# Engineering a nanobody against a bacterial DUF3225 domain-containing protein

Target, a bacterial DUF3225 domain-containing protein: MFWDSSHAVRFGAAENLYGSEEISAFRRARPGVNLARTINRLEIVTFGRDFGSVTLEFSRELAGRTIHGRQSQCWVRLNEGWRIVSAHVSLLP

Starting nanobody, numbered sequentially rather than by an antibody scheme: QVQLVESGGGLVQPGGSLRLSCAASGITLSIYPAGWYRQAPGKQRELVARSVRNLPPEYADSVKGRFTISRDNDKSTVYLQMNSLKPEDTAVYYCNILKFDTEGQKLSDSWGQGTQVTVSS

Modelled complex:
């Protein structure tokens, strides 16, 4: 769940989203199904009480092809729980 | 569902030692940050020690050199060895695991019920 702030950022494979409003609008506009992916590697590290970094490699099956990608996420622990403050997704050729 | 059960607390004299255990079920312990927090009456819960895969452990300044966090992945257990205990170490000690739900992309804390440590003569 993204931080509800104009400073939250999500870079997708084909889009740059600045602020929680753009991120929410993008999620509402895309299909909520068929988003299954396999996590092939997962690295979670923390520093201090309130900062976390999640980095992963994933694959997805699409039209008989395997698509490979990676994602990094910066997380902070806020009063309402952990929130993503920035995320970046990229695909491999 | 992740379940965390702490044990090993109790009453101990100053200078004594205790070993806390946190048995984890429903989770692959080796890949998630795990740690110990404590809360004394009237105070906020504070980080005591944290273990992250492939990194040196992190300790609160007040316990460095006295406490040691470790894991046994085969037993799915996190430990806190507490040596040279002081009255100010008196608190409820909580185990924490930071879980990542890959489907929901959700980072969340899992907490145990706590185990009381009391240091007094």
């Amino acid at each position: 769940m993204f931080w509800d702030s104009s400073h939250a950022v999500r870079f997708g494979a084909a889009e740059n989203l600045y602020g929680s409003e753009e991120i929410s609008a993008f999620r509402r506009a895309r299909p909520g199904v068929n988003l299954a992916r396999t996590i092939n590697r997962l690295e979670i590290v923390t520093f201090g009480r309130d900062f976390g970094s999640v980095t992963l490699e994933f694959s997805r099956e699409l039209a008989g092809r395997t698509i490979h990608g990676r994602q990094s996420q910066c997380w902070v622990r806020l009063n309402e729980g952990w929130r993503i403050v920035s995320a970046h997704v990229s695909l491999l050729p | 569902q992740v379940q965390l059960v702490e044990s090993g607390g109790g009453l101990v004299q100053p200078g004594g030692s205790l070993r806390l255990s946190c048995a984890a079920s429903g989770i692959t312990l080796s890949i998630y940050p795990a740690g110990w927090y404590r809360q004394a009456p009237g105070k906020q819960r504070e980080l005591v020690a944290r273990s992250v895969r492939n990194l040196p452990p992190e300790y609160a300044d007040s316990v460095k050199g006295r406490f040691t966090i470790s894991r046994d992945n085969d037993k799915s257990t996190v430990y806190l060895q507490m040596n040279s205990l002081k009255p100010e170490d008196t608190a409820v000690y909580y185990c924490n695991i930071l879980k990542f739900d890959t489907e929901g992309q959700k980072l969340s804390d899992s907490w145990g019920q706590g185990t009381q440590v009391t240091v007094s003569s």

Every structure and binding outcome below was computed, and none was measured.

1. With P33M applied to the starting template, predicted binding was greatly reduced. In CDR1, P33 had rested against target I44 and T46, and the variant could not be placed reliably on the target. A compact ring probably suited this spot better than a long, flexible side chain.

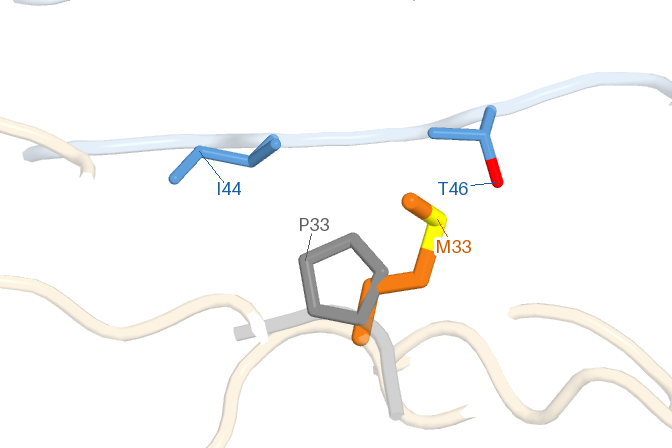
P33M overlaid on the template's pose near target I44 and T46, with the old side chain gray, the new one orange and target residues blue. Each close-up shows one of several predicted models, with close polar atoms joined by dashes; the text follows the consensus of the predictions, so the two can differ.

2. With L98I and L107M introduced in CDR3, the modelled affinity held steady. Binder residue 98 exchanged target W82 for T46, while residue 107 kept target W75 and W82 but lost V54. This largely nonpolar surface seemed to tolerate some rearrangement among similar side chains.

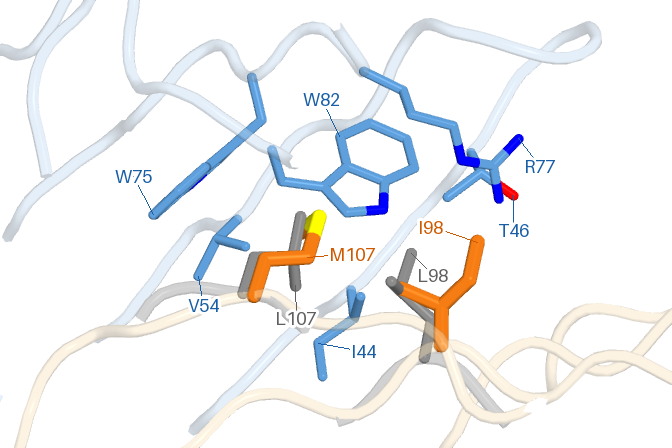
L98I and L107M among target T46, V54, W75 and W82.

3. Checked in silico, T102L looked like a wash. Both side chains at this CDR3 position touched target I39, so the extra nonpolar bulk found no new partner.

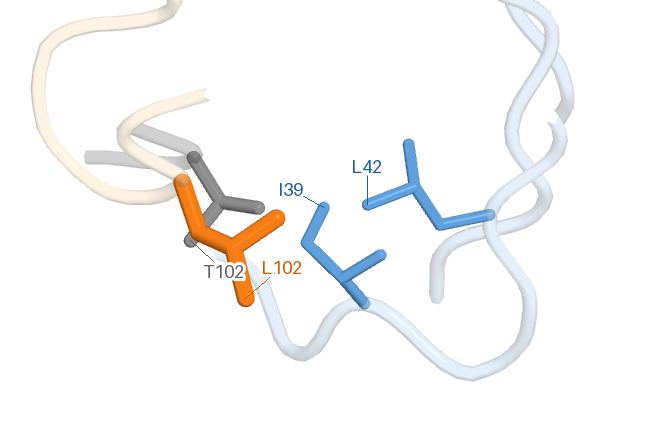
T102L beside target I39 and L42.

4. The next variant carried Q105N in CDR3 and was predicted to bind about as tightly as the template. The shorter amide kept the hydrogen bond to target Q73 and added one to R37, while binder L47 met target G48. These additions brought no evident benefit, and the starting design remained the template.

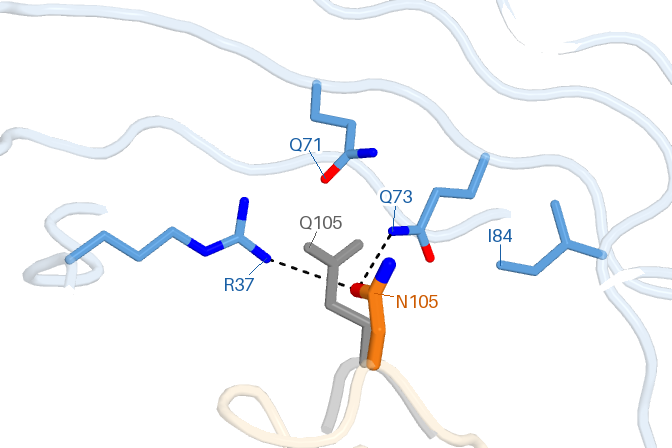
Q105N near target R37, Q71 and Q73.

5. Introduced together, Q105F and K106T produced a gain in predicted binding, and the variant became the template. Whereas Q105 had hydrogen-bonded to target Q73, F105 did so through its backbone and laid its ring against target R37, I39 and L56. T106 settled against target W75, which K106 had only grazed. Covering more nonpolar surface plausibly helped, although neither mutation was tested alone.

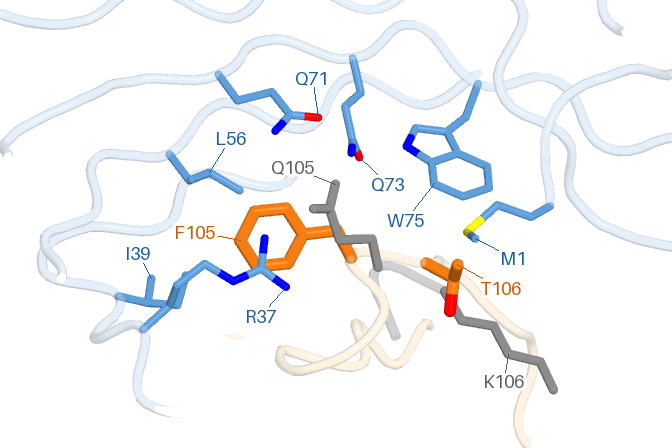
Q105F and K106T with target R37, I39, L56, Q73 and W75.

6. With S30I applied, binding was presumably maintained. Neither side chain at this CDR1 position made lasting contact with the target. Binder framework residue Y37 lost its contact with target R49 at no apparent cost, and the template stayed unchanged.

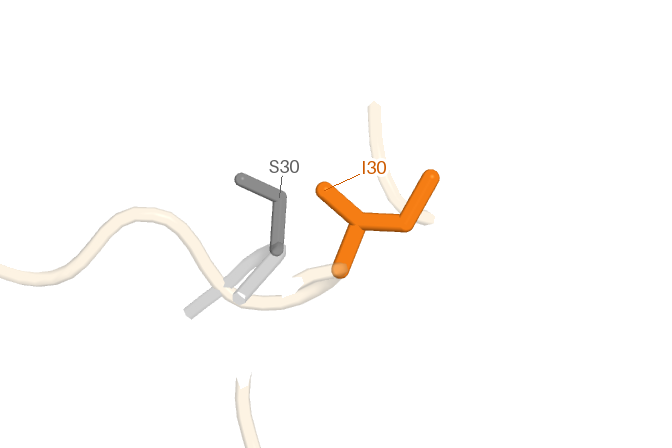
S30I, with no target residue near enough to be shown.

7. With Y32Q introduced in CDR1, the computed affinity stayed level, and the mutation was not kept. The tyrosine had leaned on target I44, which glutamine scarcely reached, and binder Y37 again parted from target R49. The aromatic ring therefore appeared dispensable here.

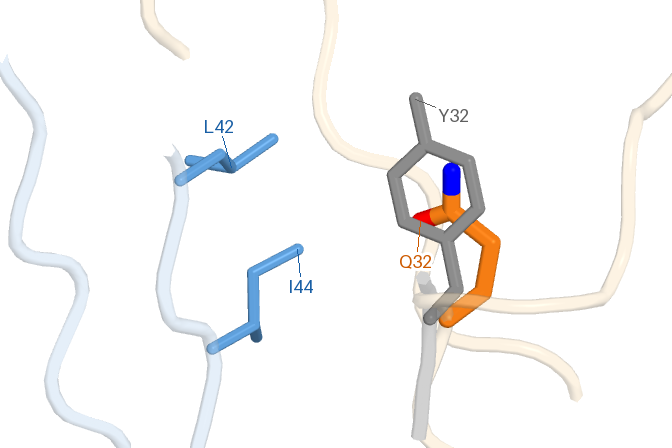
Y32Q near target L42 and I44.

8. Checked in silico, S108G looked like a severe downgrade. In CDR3, S108 had only brushed target W82, yet the variant yielded no dependable model of the complex. So slight a contact did not explain the loss.

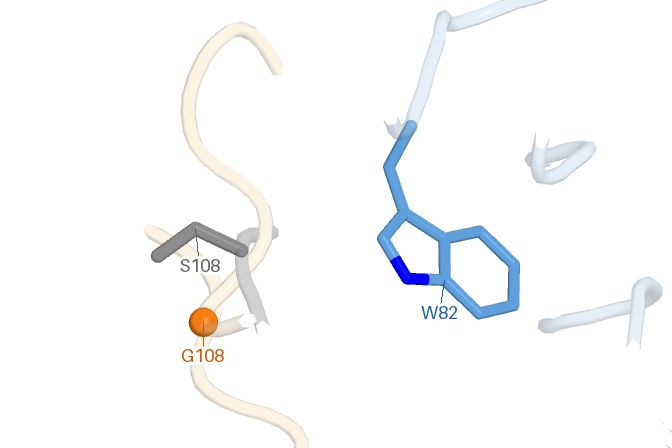
S108G superimposed on the template's pose beside target W82.

9. A variant combining N54Y with S108G was predicted to bind more tightly than the template and replaced it. In CDR2, N54 had lacked a stable partner, but Y54 lay against target E43 and hydrogen-bonded to it. G108 made no lasting contact. Binder R50 gave up its hydrogen bond to target T46 and pressed against G48 and the like-charged R49, while binder Y37 lost target R49 and R77. Only N54Y separated this variant from the preceding one, so the tyrosine accounted for the recovery, perhaps by anchoring CDR2. Whether glycine added anything beside it remained unknown.

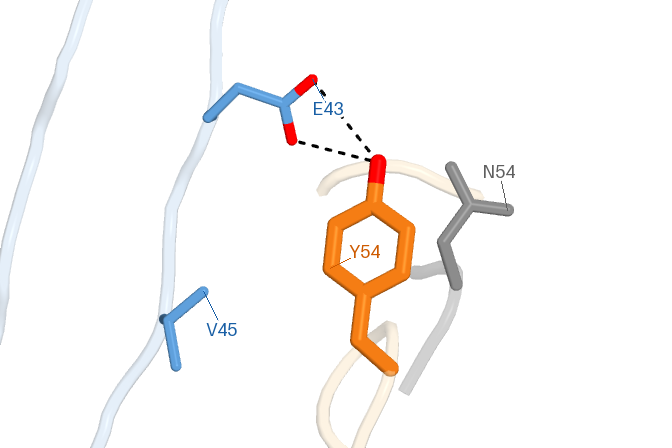
N54Y beside target E43 and V45.

10. Introduced into the new template, T28S and R53Q produced a large loss in predicted binding, leaving no credible placement. T28 in CDR1 had made no steady contact, whereas R53 in CDR2 had formed a salt bridge with target E43. Removing that charge pair was the likelier cause, though it was not isolated.

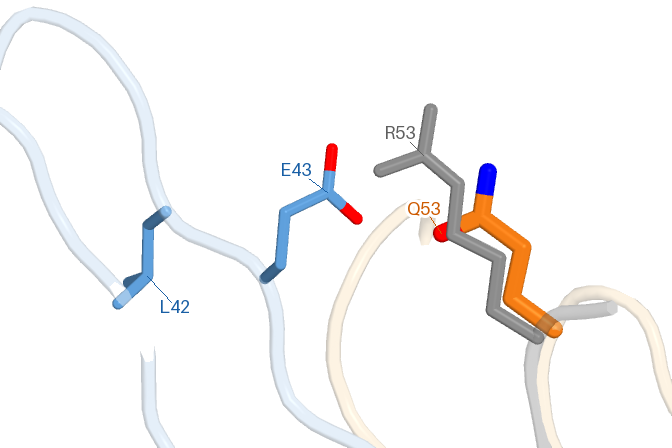
R53Q overlaid on the template's pose near target L42 and E43.

11. With the reversions Y54N and F105Q applied, modelled binding was sharply reduced. Binder residue 54 lost target E43, and residue 105 traded its packing against target R37, I39, L56 and Q71 for a hydrogen bond to R37. Binder R50 also stopped packing against target G48 and R49, while binder R53 gained a hydrogen bond to the backbone of target L42. The polar contacts apparently could not replace the two rings, whose separate contributions were unresolved.

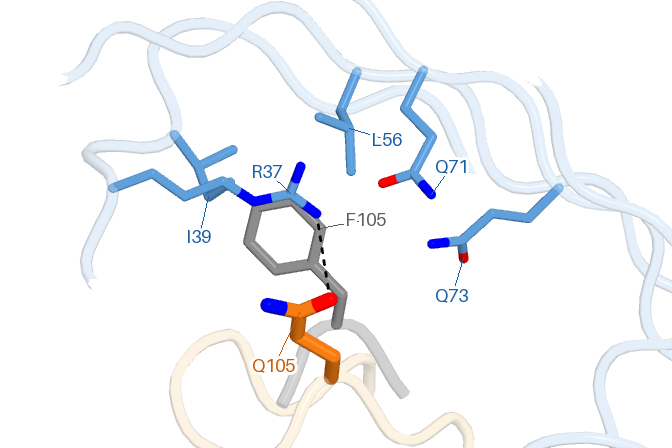
F105Q among target R37, I39, L56, Q71 and Q73.

12. With E103D and D109W introduced in CDR3, the predicted affinity fell steeply, and the binding orientation became uncertain. E103 had no regular partner, but D109 had made a salt bridge with target R77 and a hydrogen bond to W82. A bulky, neutral tryptophan could not supply that charge, making D109W the more probable culprit.

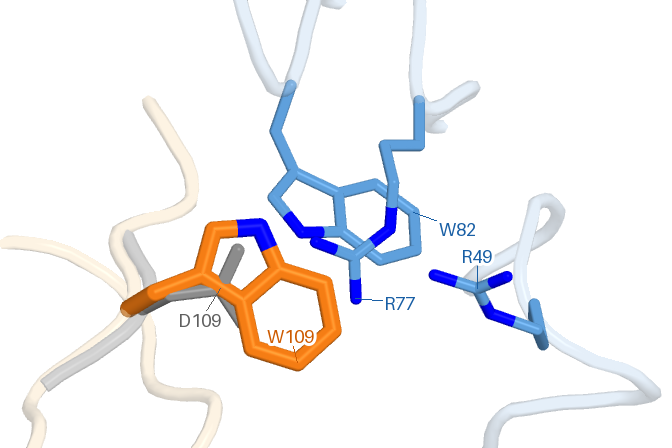
D109W laid onto the template's pose near target R49, R77 and W82.

13. Checked in silico, R50E with D109G looked like a major downgrade, with no reliable bound structure. R50 in CDR2 had hydrogen-bonded to the backbone of target G48 and rested against G48 and R49. Glutamate might have been expected to complement target R49, but it could not donate that hydrogen bond, and D109G removed the charge that paired with target R77. Either mutation could have caused the loss.

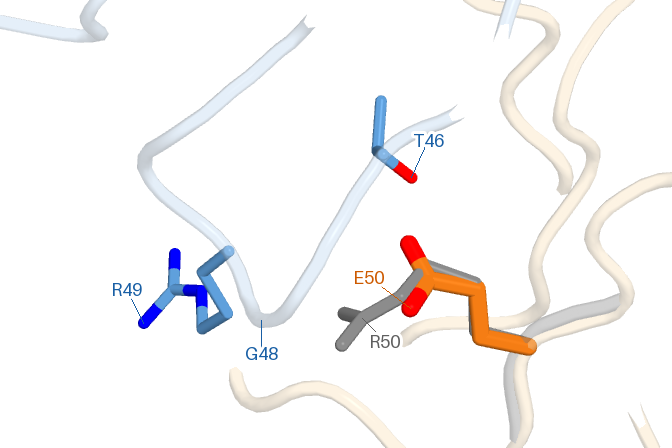
R50E overlaid on the template's pose beside target T46, G48 and R49.

14. R50K was evaluated alone, and the variant was predicted to bind far more loosely than the template. Lysine hydrogen-bonded to target T46 and the G48 backbone but lacked arginine's packing against G48 and R49. Binder T106 and L107 also lost target W75 and I44, respectively. Since the charge was conserved, arginine's reach and flat guanidinium group probably mattered.

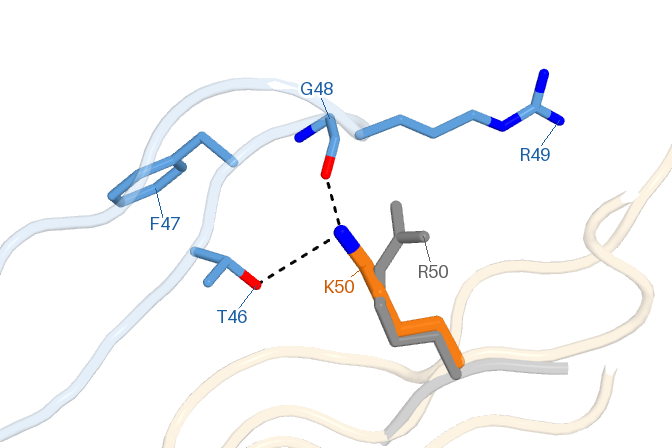
R50K near target T46, F47, G48 and R49.

15. Introduced into the template, T102V and L107V produced a loss in computed binding. Binder residue 102 left target I39 for L56 and hydrogen-bonded through its backbone to Q73. The shorter V107 kept target W75 and W82 but no longer reached I44 or V54. Nearby contacts shifted too, with binder L98 losing target W82 and binder F100 exchanging target L42 for T46 and W75. Poorer filling at position 107 was a plausible cause, but T102V may have contributed.

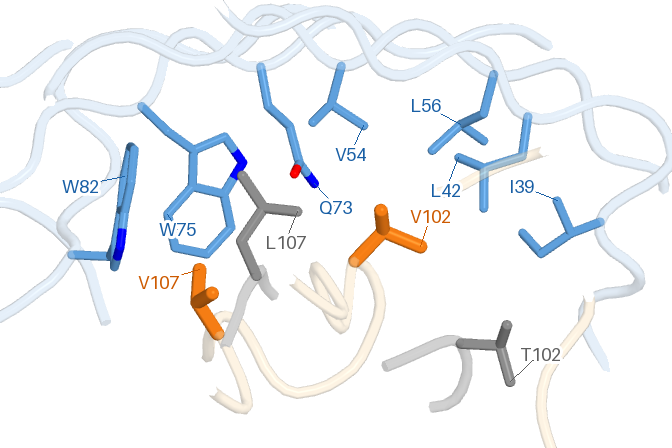
T102V and L107V among target I39, V54, L56, Q73, W75 and W82.

16. With F100V and L107F applied in CDR3, predicted binding was greatly weakened. F100 had spanned target L42, I44, V54 and L56, whereas valine reached only I44 and V54. F107 kept leucine's partners. Binder F105 lost target I39 and L56 while gaining a backbone hydrogen bond with M1, and binder R50 no longer packed against target G48. The loop seemed to cover the nonpolar surface less fully.

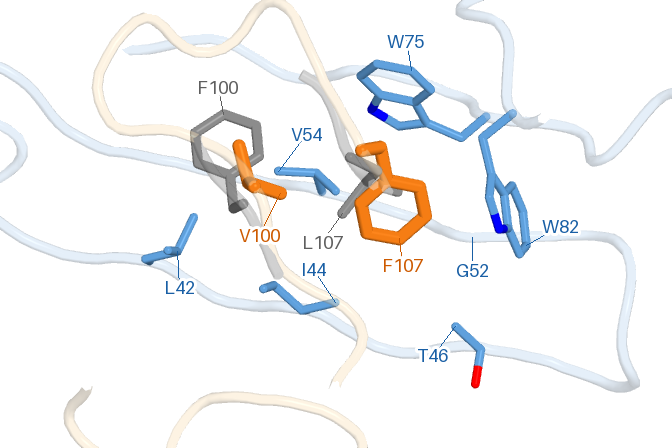
F100V and L107F with target L42, I44, V54, W75 and W82.

17. With L107F introduced alone, the predicted affinity rose, and the variant became the template. Phenylalanine touched target I44, V54, W75 and W82, just as leucine had, but its larger ring probably fitted more snugly beside the tryptophans. Binder F100 exchanged target L56 for W75, and binder T102 gained target L42, while binder F105 and T106 lost target I39 and W75, respectively. This result also identified F100V as the damaging mutation in the preceding variant.

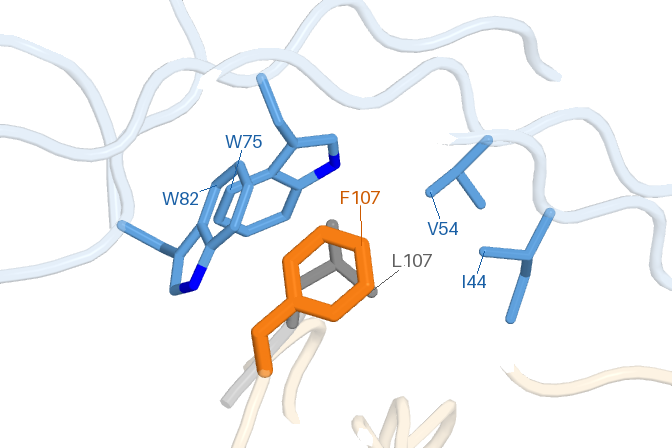
L107F among target I44, V54, W75 and W82.

18. Checked in silico, Y54K with F100W looked like a large downgrade, and the variant could not be positioned with confidence. Y54 had engaged target E43 and V45, and F100 had sat among target L42, I44, V54 and W75. Tryptophan may have been too large, or lysine a poor substitute for the ring despite the nearby negative charge.

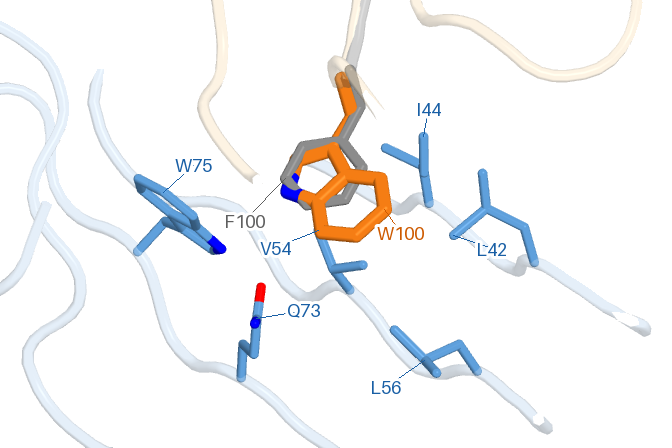
F100W superimposed on the template's pose among target L42, I44, V54, L56 and W75.

The best design was variant 17, which carried N54Y, Q105F, K106T, L107F and S108G. It was predicted to bind far better than the starting nanobody, although confidence in its modelled interface was moderate.

Final sequence: QVQLVESGGGLVQPGGSLRLSCAASGITLSIYPAGWYRQAPGKQRELVARSVRYLPPEYADSVKGRFTISRDNDKSTVYLQMNSLKPEDTAVYYCNILKFDTEGFTFGDSWGQGTQVTVSS

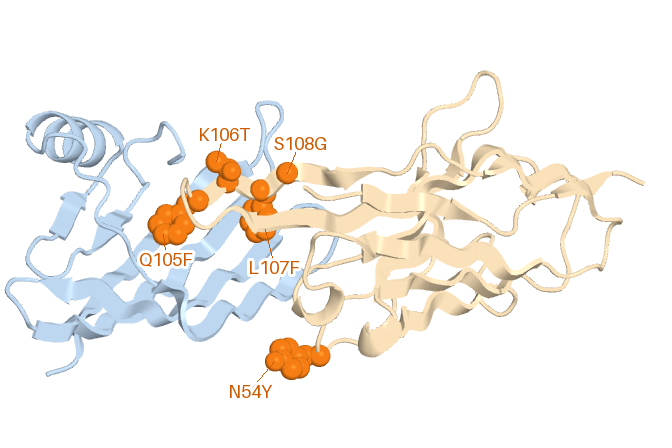
The whole final complex, with the target pale blue, the binder pale orange and side chains that differ from the start as orange spheres.

Overall, the predictions favored an aromatic CDR3 spread over the nonpolar face of the target's strands, formed by L42, I44, V54, L56, W75 and W82. Phenylalanine was preferred to valine at binder position 100 and to leucine at 107, and it was also favored at 105 when introduced with T106. In CDR2, they favored Y54 against target E43 and V45, and arginine over lysine at position 50, beside target G48 and R49.

The predictions also supported keeping the compact binder P33 and, on the evidence of paired mutations, the salt bridges from binder R53 to target E43 and from binder D109 to target R77. The substitutions tried alone at binder positions 30, 32 and 102 made little difference. The changes to avoid were methionine at 33, lysine at 50, valine at 100 and S108G without Y54, with further caution about removing either salt bridge, shortening residue 107 or combining Y54K with F100W.